# Mutating a nanobody against a CdiI immunity domain protein

A histidine, on a loop between helices, sits at the heart of the site studied here. It belongs to a CdiI immunity protein domain-containing protein from an unclassified Amycolatopsis.

Target sequence: MPMSRHFEDFLTAYCAAEEDLTDTAKILRQHPDSELAQRVRAEIDTVISDRLLTLDDARRLMSRTFRTPAEAAEWLAARRVEWFGP

Starting nanobody (VHH): DVQLQESGGGSVQAGGSLTLSCTASGLIVRLFIMGWYRQAPGKERELIATIDEQGITNYKDSVQGRFIITRDNTGDNTKSTVTLQMNRLKPEDTAVYYCNTFGLSPRPNTWGQGTRVTVSS

The two are predicted to dock like this:
């Protein structure tokens, strides 16, 4: 099952290589009940566990290069902790 | 598909006040978190204040207690207006101020022109 369009849009808008991920983390941590935070939280665990962030999607959506799908999932898992806590 | 318009900048003496305005338009912008950034000459753009769709706010320490962000969603779901009331302005507040949105639809591809605030001592 692929990532939702809205999760893809989130990656492009807030997680691209040129974006300040500190601001992304700040927004999500400071507004945990916002629609944005709730939608990202609802999908992110599946994206990580099912390895839905492919190497092509990482390049296409975020301008990020990973060597393996596991590396991309590990990167996203680190972001999840930053955004929502352990 | 989201459009942003900043206004309200100008020049004031230290201790003065200004009110900035930002109108965001597009489908479902009422559900977006709205924020203000500023960029002083030679410095990086910094996020200084946010307000979500429920009215919950957050401020950077340097502006806490002096700046007040408020939001008016009295139009339909496609328009949201956010203001930044800036009080007890200091020369350090001199910058170009930008608004932006944080929502489920894509953000605008580019930052707007911003609105310039100059605080003279």
């Amino acid at each position: 099952m692929p990532m939702s369009r809205h999760f893809e849009d989130f990656l492009t808008a807030y997680c691209a290589a040129e974006e300040d991920l500190t601001d992304t983390a700040k927004i999500l941590r400071q507004h945990p009940d916002s629609e944005l935070a709730q939608r990202v939280r609802a999908e992110i665990d599946t994206v990580i566990s099912d390895r839905l962030l492919t190497l092509d999607d990482a390049r296409r959506l975020m301008s990020r290069t990973f060597r393996t799908p596991a590396e991309a999932a590990e990167w996203l898992a680190a972001r999840r902790v930053e955004w929502f806590g352990p | 598909d989201v459009q942003l318009q900043e206004s309200g900048g100008g020049s004031v003496q230290a201790g003065g006040s200004l009110t900035l305005s930002c109108t965001a338009s597009g489908l479902i912008v009422r559900l977006f978190i709205m924020g203000w950034y500023r960029q002083a000459p030679g410095k990086e753009r910094e996020l200084i204040a946010t307000i979500d769709e429920q009215g919950i706010t957050n401020y950077k320490d340097s502006v806490q207690g002096r700046f007040i962000i408020t939001r008016d969603n009295t139009g339909d779901n496609t328009k949201s207006t956010v203001t930044l009331q800036m009080n007890r302005l200091k020369p350090e507040d001199t910058a170009v101020y930008y608004c932006n949105t944080f929502g489920l639809s894509p953000r605008p591809n580019t930052w707007g022109q911003g609105t310039r605030v100059t605080v003279s001592s």

All structures here are computed predictions, and outcomes come from scoring their interfaces rather than from measurement. Numbering runs sequentially along each chain, and mutations always belong to the nanobody.

Initially, the nanobody's CDR1 and CDR2 loops meet target His31, while CDR3 reaches target Tyr14 and Leu36. This design is the first lead.

Round 1. N58R, F102L and P106R come together. Beforehand, Asn58 hydrogen-bonds to target Gln30, Phe102 rests against target Tyr14 and Ile27, and Pro106 grazes target Asp9. The variant ranks far lower and is dropped. With no reliable pose, no single mutation can be blamed.

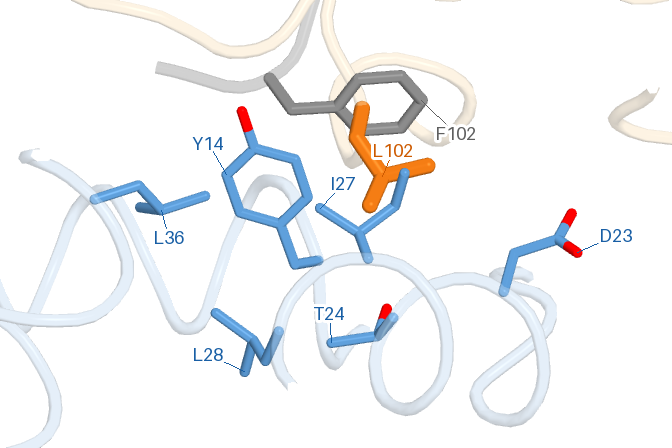
F102L, laid onto the earlier pose near target Tyr14 and Ile27, with the old side chain gray, the new orange and target residues blue. Here and below, any dashes link polar atoms that lie close in one sampled model; the text counts only contacts that most of the models share.

Round 2. I33F changes a CDR1 residue nestled against target Ile27, His31 and Ser34, and T101I changes one skimming target Tyr14. The pair is expected to hurt badly, so the current lead stays. The pose is uncertain, but phenylalanine may be too bulky for this niche.

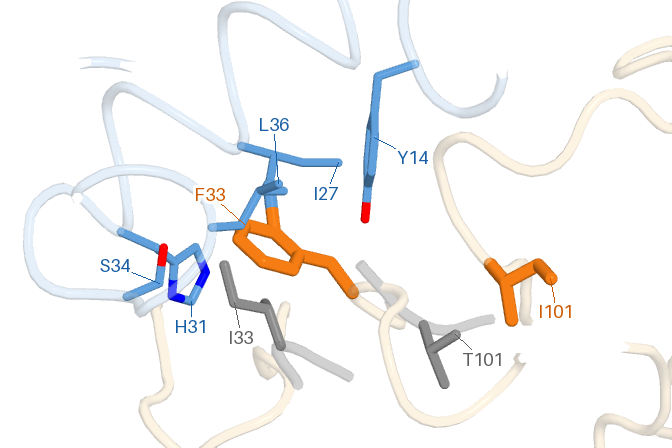
I33F and T101I, with target Tyr14, Ile27 and His31.

Round 3. T50I replaces a CDR2 threonine that touches target Ile27 and hydrogen-bonds to target His31, while T101L revisits the position beside Tyr14. By the score, this is far inferior and is discarded. No dependable complex emerges; losing the Thr50 hydroxyl is one plausible cause.

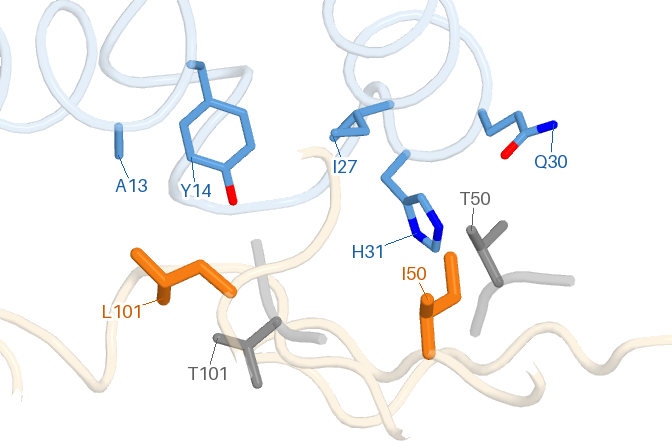
T50I and T101L, with target Tyr14, Ile27 and His31.

Round 4. L31I and P106V alter residues that only brush target Glu35 and Asp9, respectively. The design ranks higher and becomes the current lead. Neither new residue holds a steady contact, but binder Arg30 gains a salt bridge to Glu35, and binder Phe32 meets Glu35 and target Leu36. Binder Leu47 and Thr50 leave target Ile27, suggesting a shift that favors CDR1.

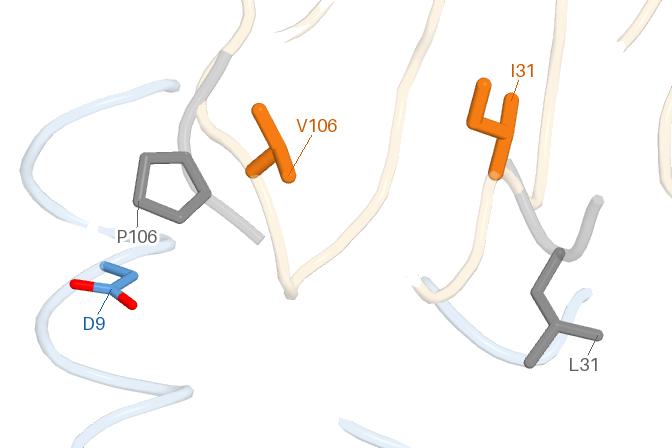
P106V and L31I, with target Asp9.

Round 5. F102L removes the ring lying against target Tyr14 and Ile27, and V106I enlarges a residue without stable contacts. The result ranks far below the current lead, which stands. Its placement is unreliable, though both variants containing Leu102 fare poorly, hinting that this patch prefers a broad aromatic surface.

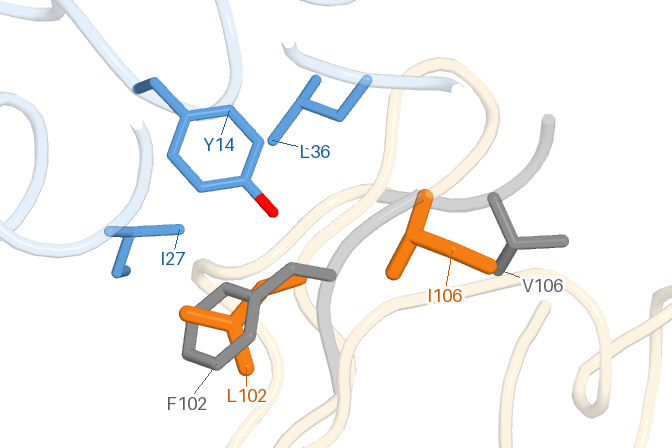
F102L and V106I, with target Tyr14, Ile27 and Leu36.

Round 6. F32N, N58S and V106I are combined. Phe32 leans on target Glu35 and Leu36, Asn58 bonds to target Gln30, and Val106 has no regular partner. The trio is expected to help and is carried forward. Asn32 retains Leu36, Ser58 keeps the hydrogen bond, and Ile106 grazes target Ala13 and Tyr14. A smaller polar residue may suit the acidic surroundings of position 32, but its contribution is not isolated.

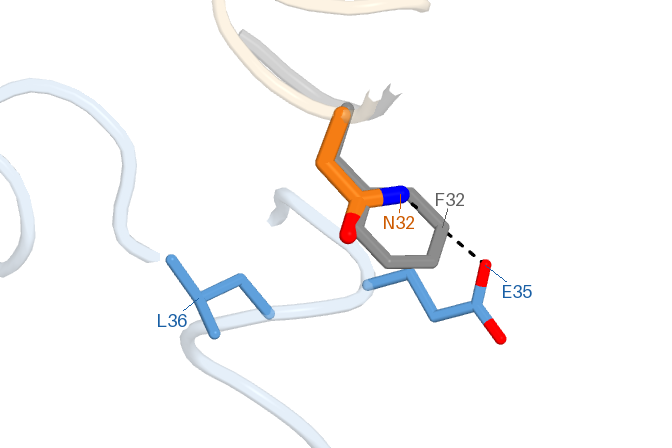
F32N, beside target Glu35 and Leu36.

Round 7. T50P and D52E change two hydrogen-bond partners of target His31; Thr50 also bonds to target Gln30. Far inferior by the score, the variant is set aside. Its pose is unresolved, but proline lacks a hydrogen-bond donor, and the longer glutamate may overshoot the histidine.

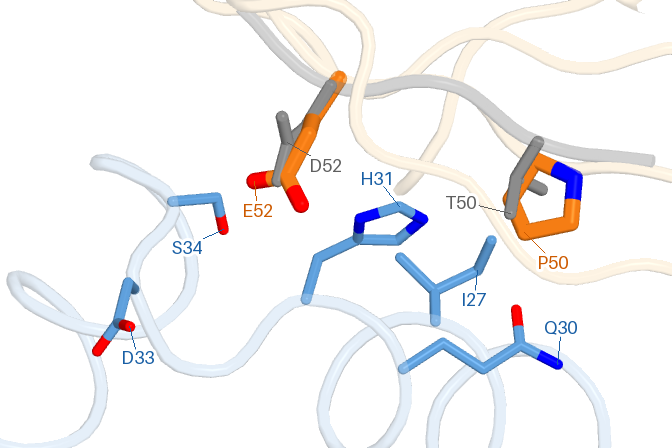
D52E and T50P, laid onto the earlier pose near target Gln30 and His31.

Round 8. N32Y enlarges the residue touching target Leu36, while D52T removes the carboxylate beside target His31. Together they are expected to hurt greatly, and neither is kept. No trustworthy pose results. Crowding at 32, or loss of the aspartate's bond, could be responsible.

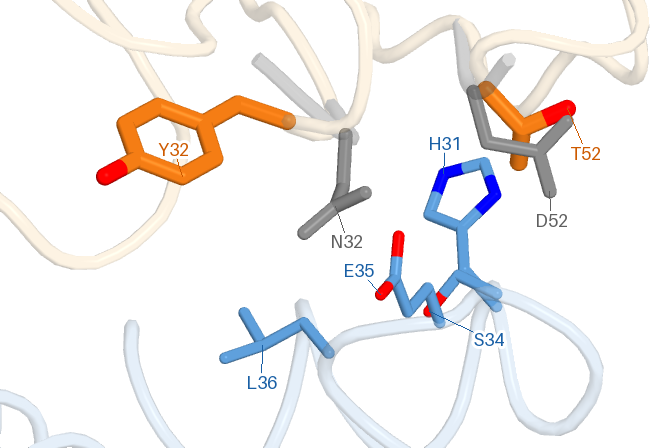
N32Y and D52T, laid onto the earlier pose near target His31 and Leu36.

Round 9. F102W expands the ring against target Tyr14 and Ile27, and S105G trims a serine that just reaches target His6. This design is superior by the score and takes the lead. Trp102 keeps both partners, and binder Ile106 gains a backbone hydrogen bond to Tyr14. The indole may cover the hydrophobic patch more fully, or glycine may let CDR3 settle.

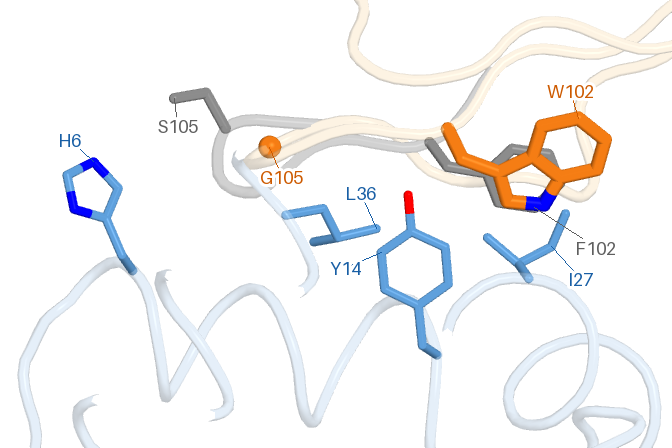
F102W and S105G, with target His6, Tyr14 and Ile27.

Round 10. T50N replaces the threonine bonded to target Gln30 and His31, while S58N restores asparagine where serine touches Gln30. The pair ranks higher and joins the current lead. Asn50 keeps both bonds and reaches target Ile27, Asn58 bonds to His31, and binder Ile56 also meets that histidine. The backbone bond to target Tyr14 passes from binder Ile106 to Thr101. Amides both donate and accept hydrogen bonds, which probably suits this polar patch.

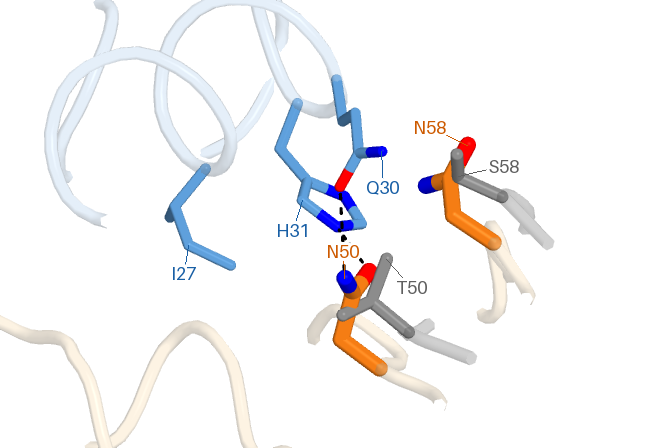
T50N and S58N, with target Ile27, Gln30 and His31.

Round 11. W102F shrinks the ring on target Tyr14 and Ile27, and R107D reverses a positive charge now near target Arg5. The variant ranks much lower and is abandoned. Phe102 keeps both partners and Asp107 brushes target Ala13, but binder Asn58 and Thr101 lose their bonds to target His31 and Tyr14. Any relief of charge repulsion seems outweighed.

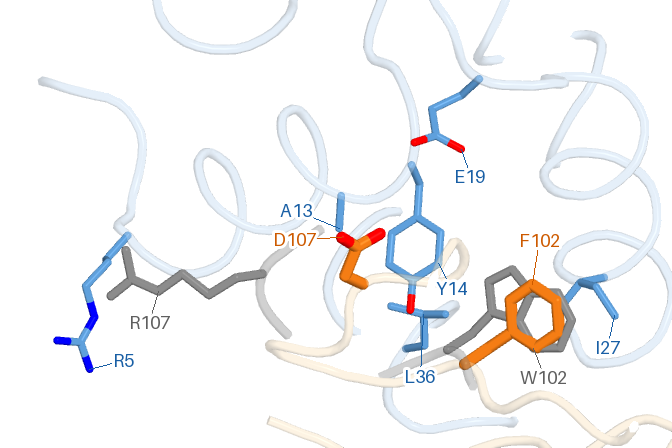
W102F and R107D, with target Arg5, Tyr14 and Ile27.

Round 12. N32G and R107G strip two side chains: Asn32 bonds to the backbone of target Leu36, and Arg107 lies near target Arg5. The result is inferior by the score, leaving the lead unchanged. Gly32 has no lasting contact, and Gly107 scarcely reaches target Ala13. The missing bond or looser loops may explain this.

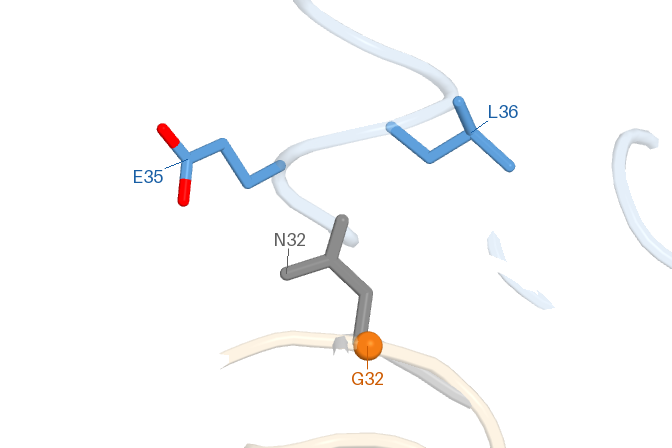
N32G, beside target Glu35 and Leu36.

Round 13. D52S shortens the aspartate bonded to target His31, and G103S adds a side chain where the binder backbone bonds to target Tyr14. These mutations are expected to hurt severely and are dropped. Ser103 preserves its backbone bond, but Ser52 merely touches His31, and binder Arg30 loses its salt bridge to target Glu35. Serine may be too short to replace the aspartate.

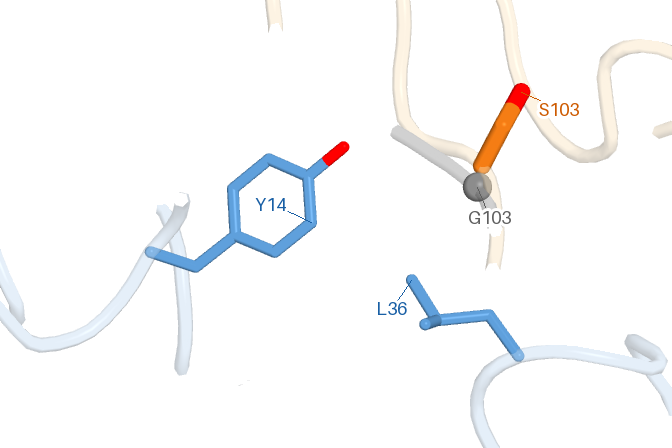
G103S, with target Tyr14 and Leu36.

Round 14. D52S returns at the His31 contact, now with T101I, where the binder backbone bonds to target Tyr14. The design ranks lower, and the current lead remains. Ile101 keeps its bond, but the bond from position 52 and the Arg30 salt bridge vanish again. The repeated losses point toward D52S, although it is never tested alone.

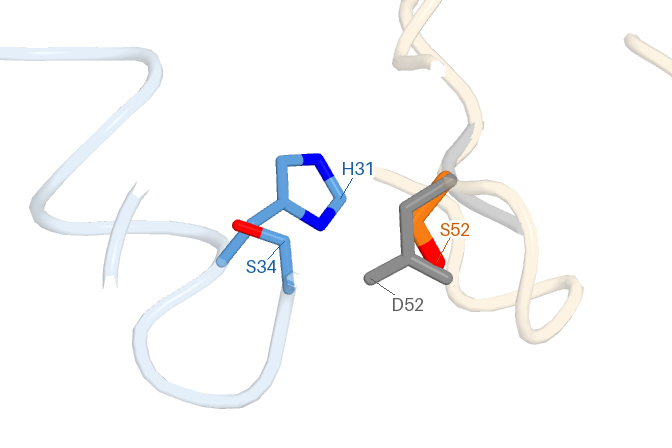
D52S, beside target His31 and Ser34.

Round 15. T101A trims the residue whose backbone bonds to target Tyr14, and P108R replaces a proline resting on target Thr12 and Ala13. Superior by the score, this becomes the current lead. Ala101 retains the bond, Arg108 only skims Ala13, and binder Trp102 gains target Asp23 and Thr24. Binder Leu47 moves from target Ile27 to Lys26. Either mutation may help the tryptophan seat more fully.

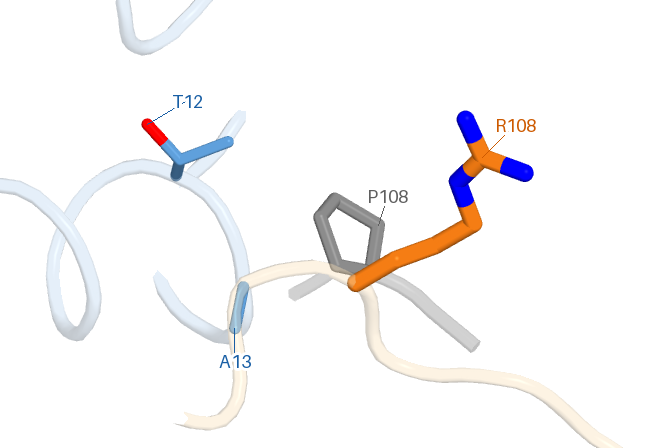
P108R, beside target Thr12 and Ala13.

Round 16. E53T and N109Q are paired. Glu53 touches target Ser34 and bonds to the backbone of target Glu35, despite their like charges; Asn109 touches target Tyr14 and bonds to target Glu19. The variant ranks far lower and is not kept. Thr53 loses steady contact, Gln109 retains only Tyr14, and binder Gln54 releases target Asp33. Side-chain reach may matter at either position.

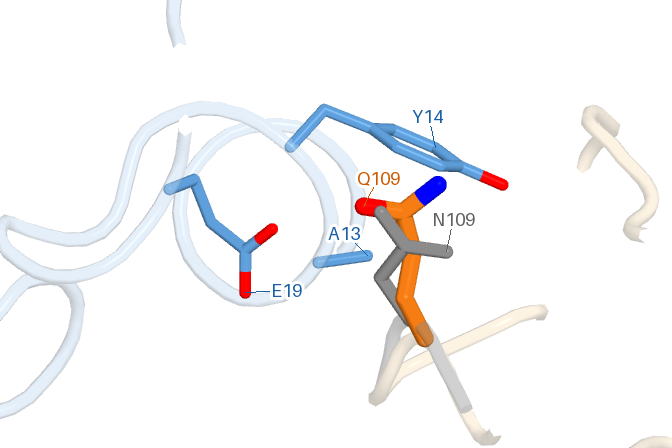
N109Q, with target Ala13, Tyr14 and Glu19.

The best design comes from round 15. It carries L31I, F32N, T50N, T101A, F102W, S105G, P106I and P108R, ranks far above the start, and has a confidently predicted interface.

Final sequence: DVQLQESGGGSVQAGGSLTLSCTASGLIVRINIMGWYRQAPGKERELIANIDEQGITNYKDSVQGRFIITRDNTGDNTKSTVTLQMNRLKPEDTAVYYCNAWGLGIRRNTWGQGTRVTVSS

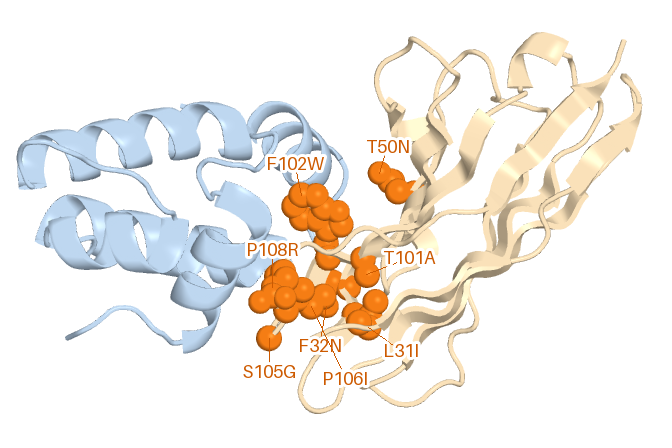
The final complex, with the target pale blue, the binder pale orange and side chains that differ from the start as orange spheres.

Against this target, the predictions favor a polar network around its Gln30 and His31, supplied by binder Asn50, Asp52 and Asn58 and flanked by Ile33 and Ile56. They also favor a large aromatic at binder position 102, covering target Tyr14 and Ile27, between small residues whose backbones bond to Tyr14. Around this core, binder Arg30 pairs with target Glu35, binder Leu104 lies against target Leu36, and binder Asn32, Glu53 and Asn109 add hydrogen bonds.

The predictions disfavor designs that replace Asp52, shrink the ring at 102, put nonpolar residues at 50, add bulk at 33 or 101, or sacrifice those outer hydrogen bonds. Because every round combines mutations, each single-position preference remains an inference.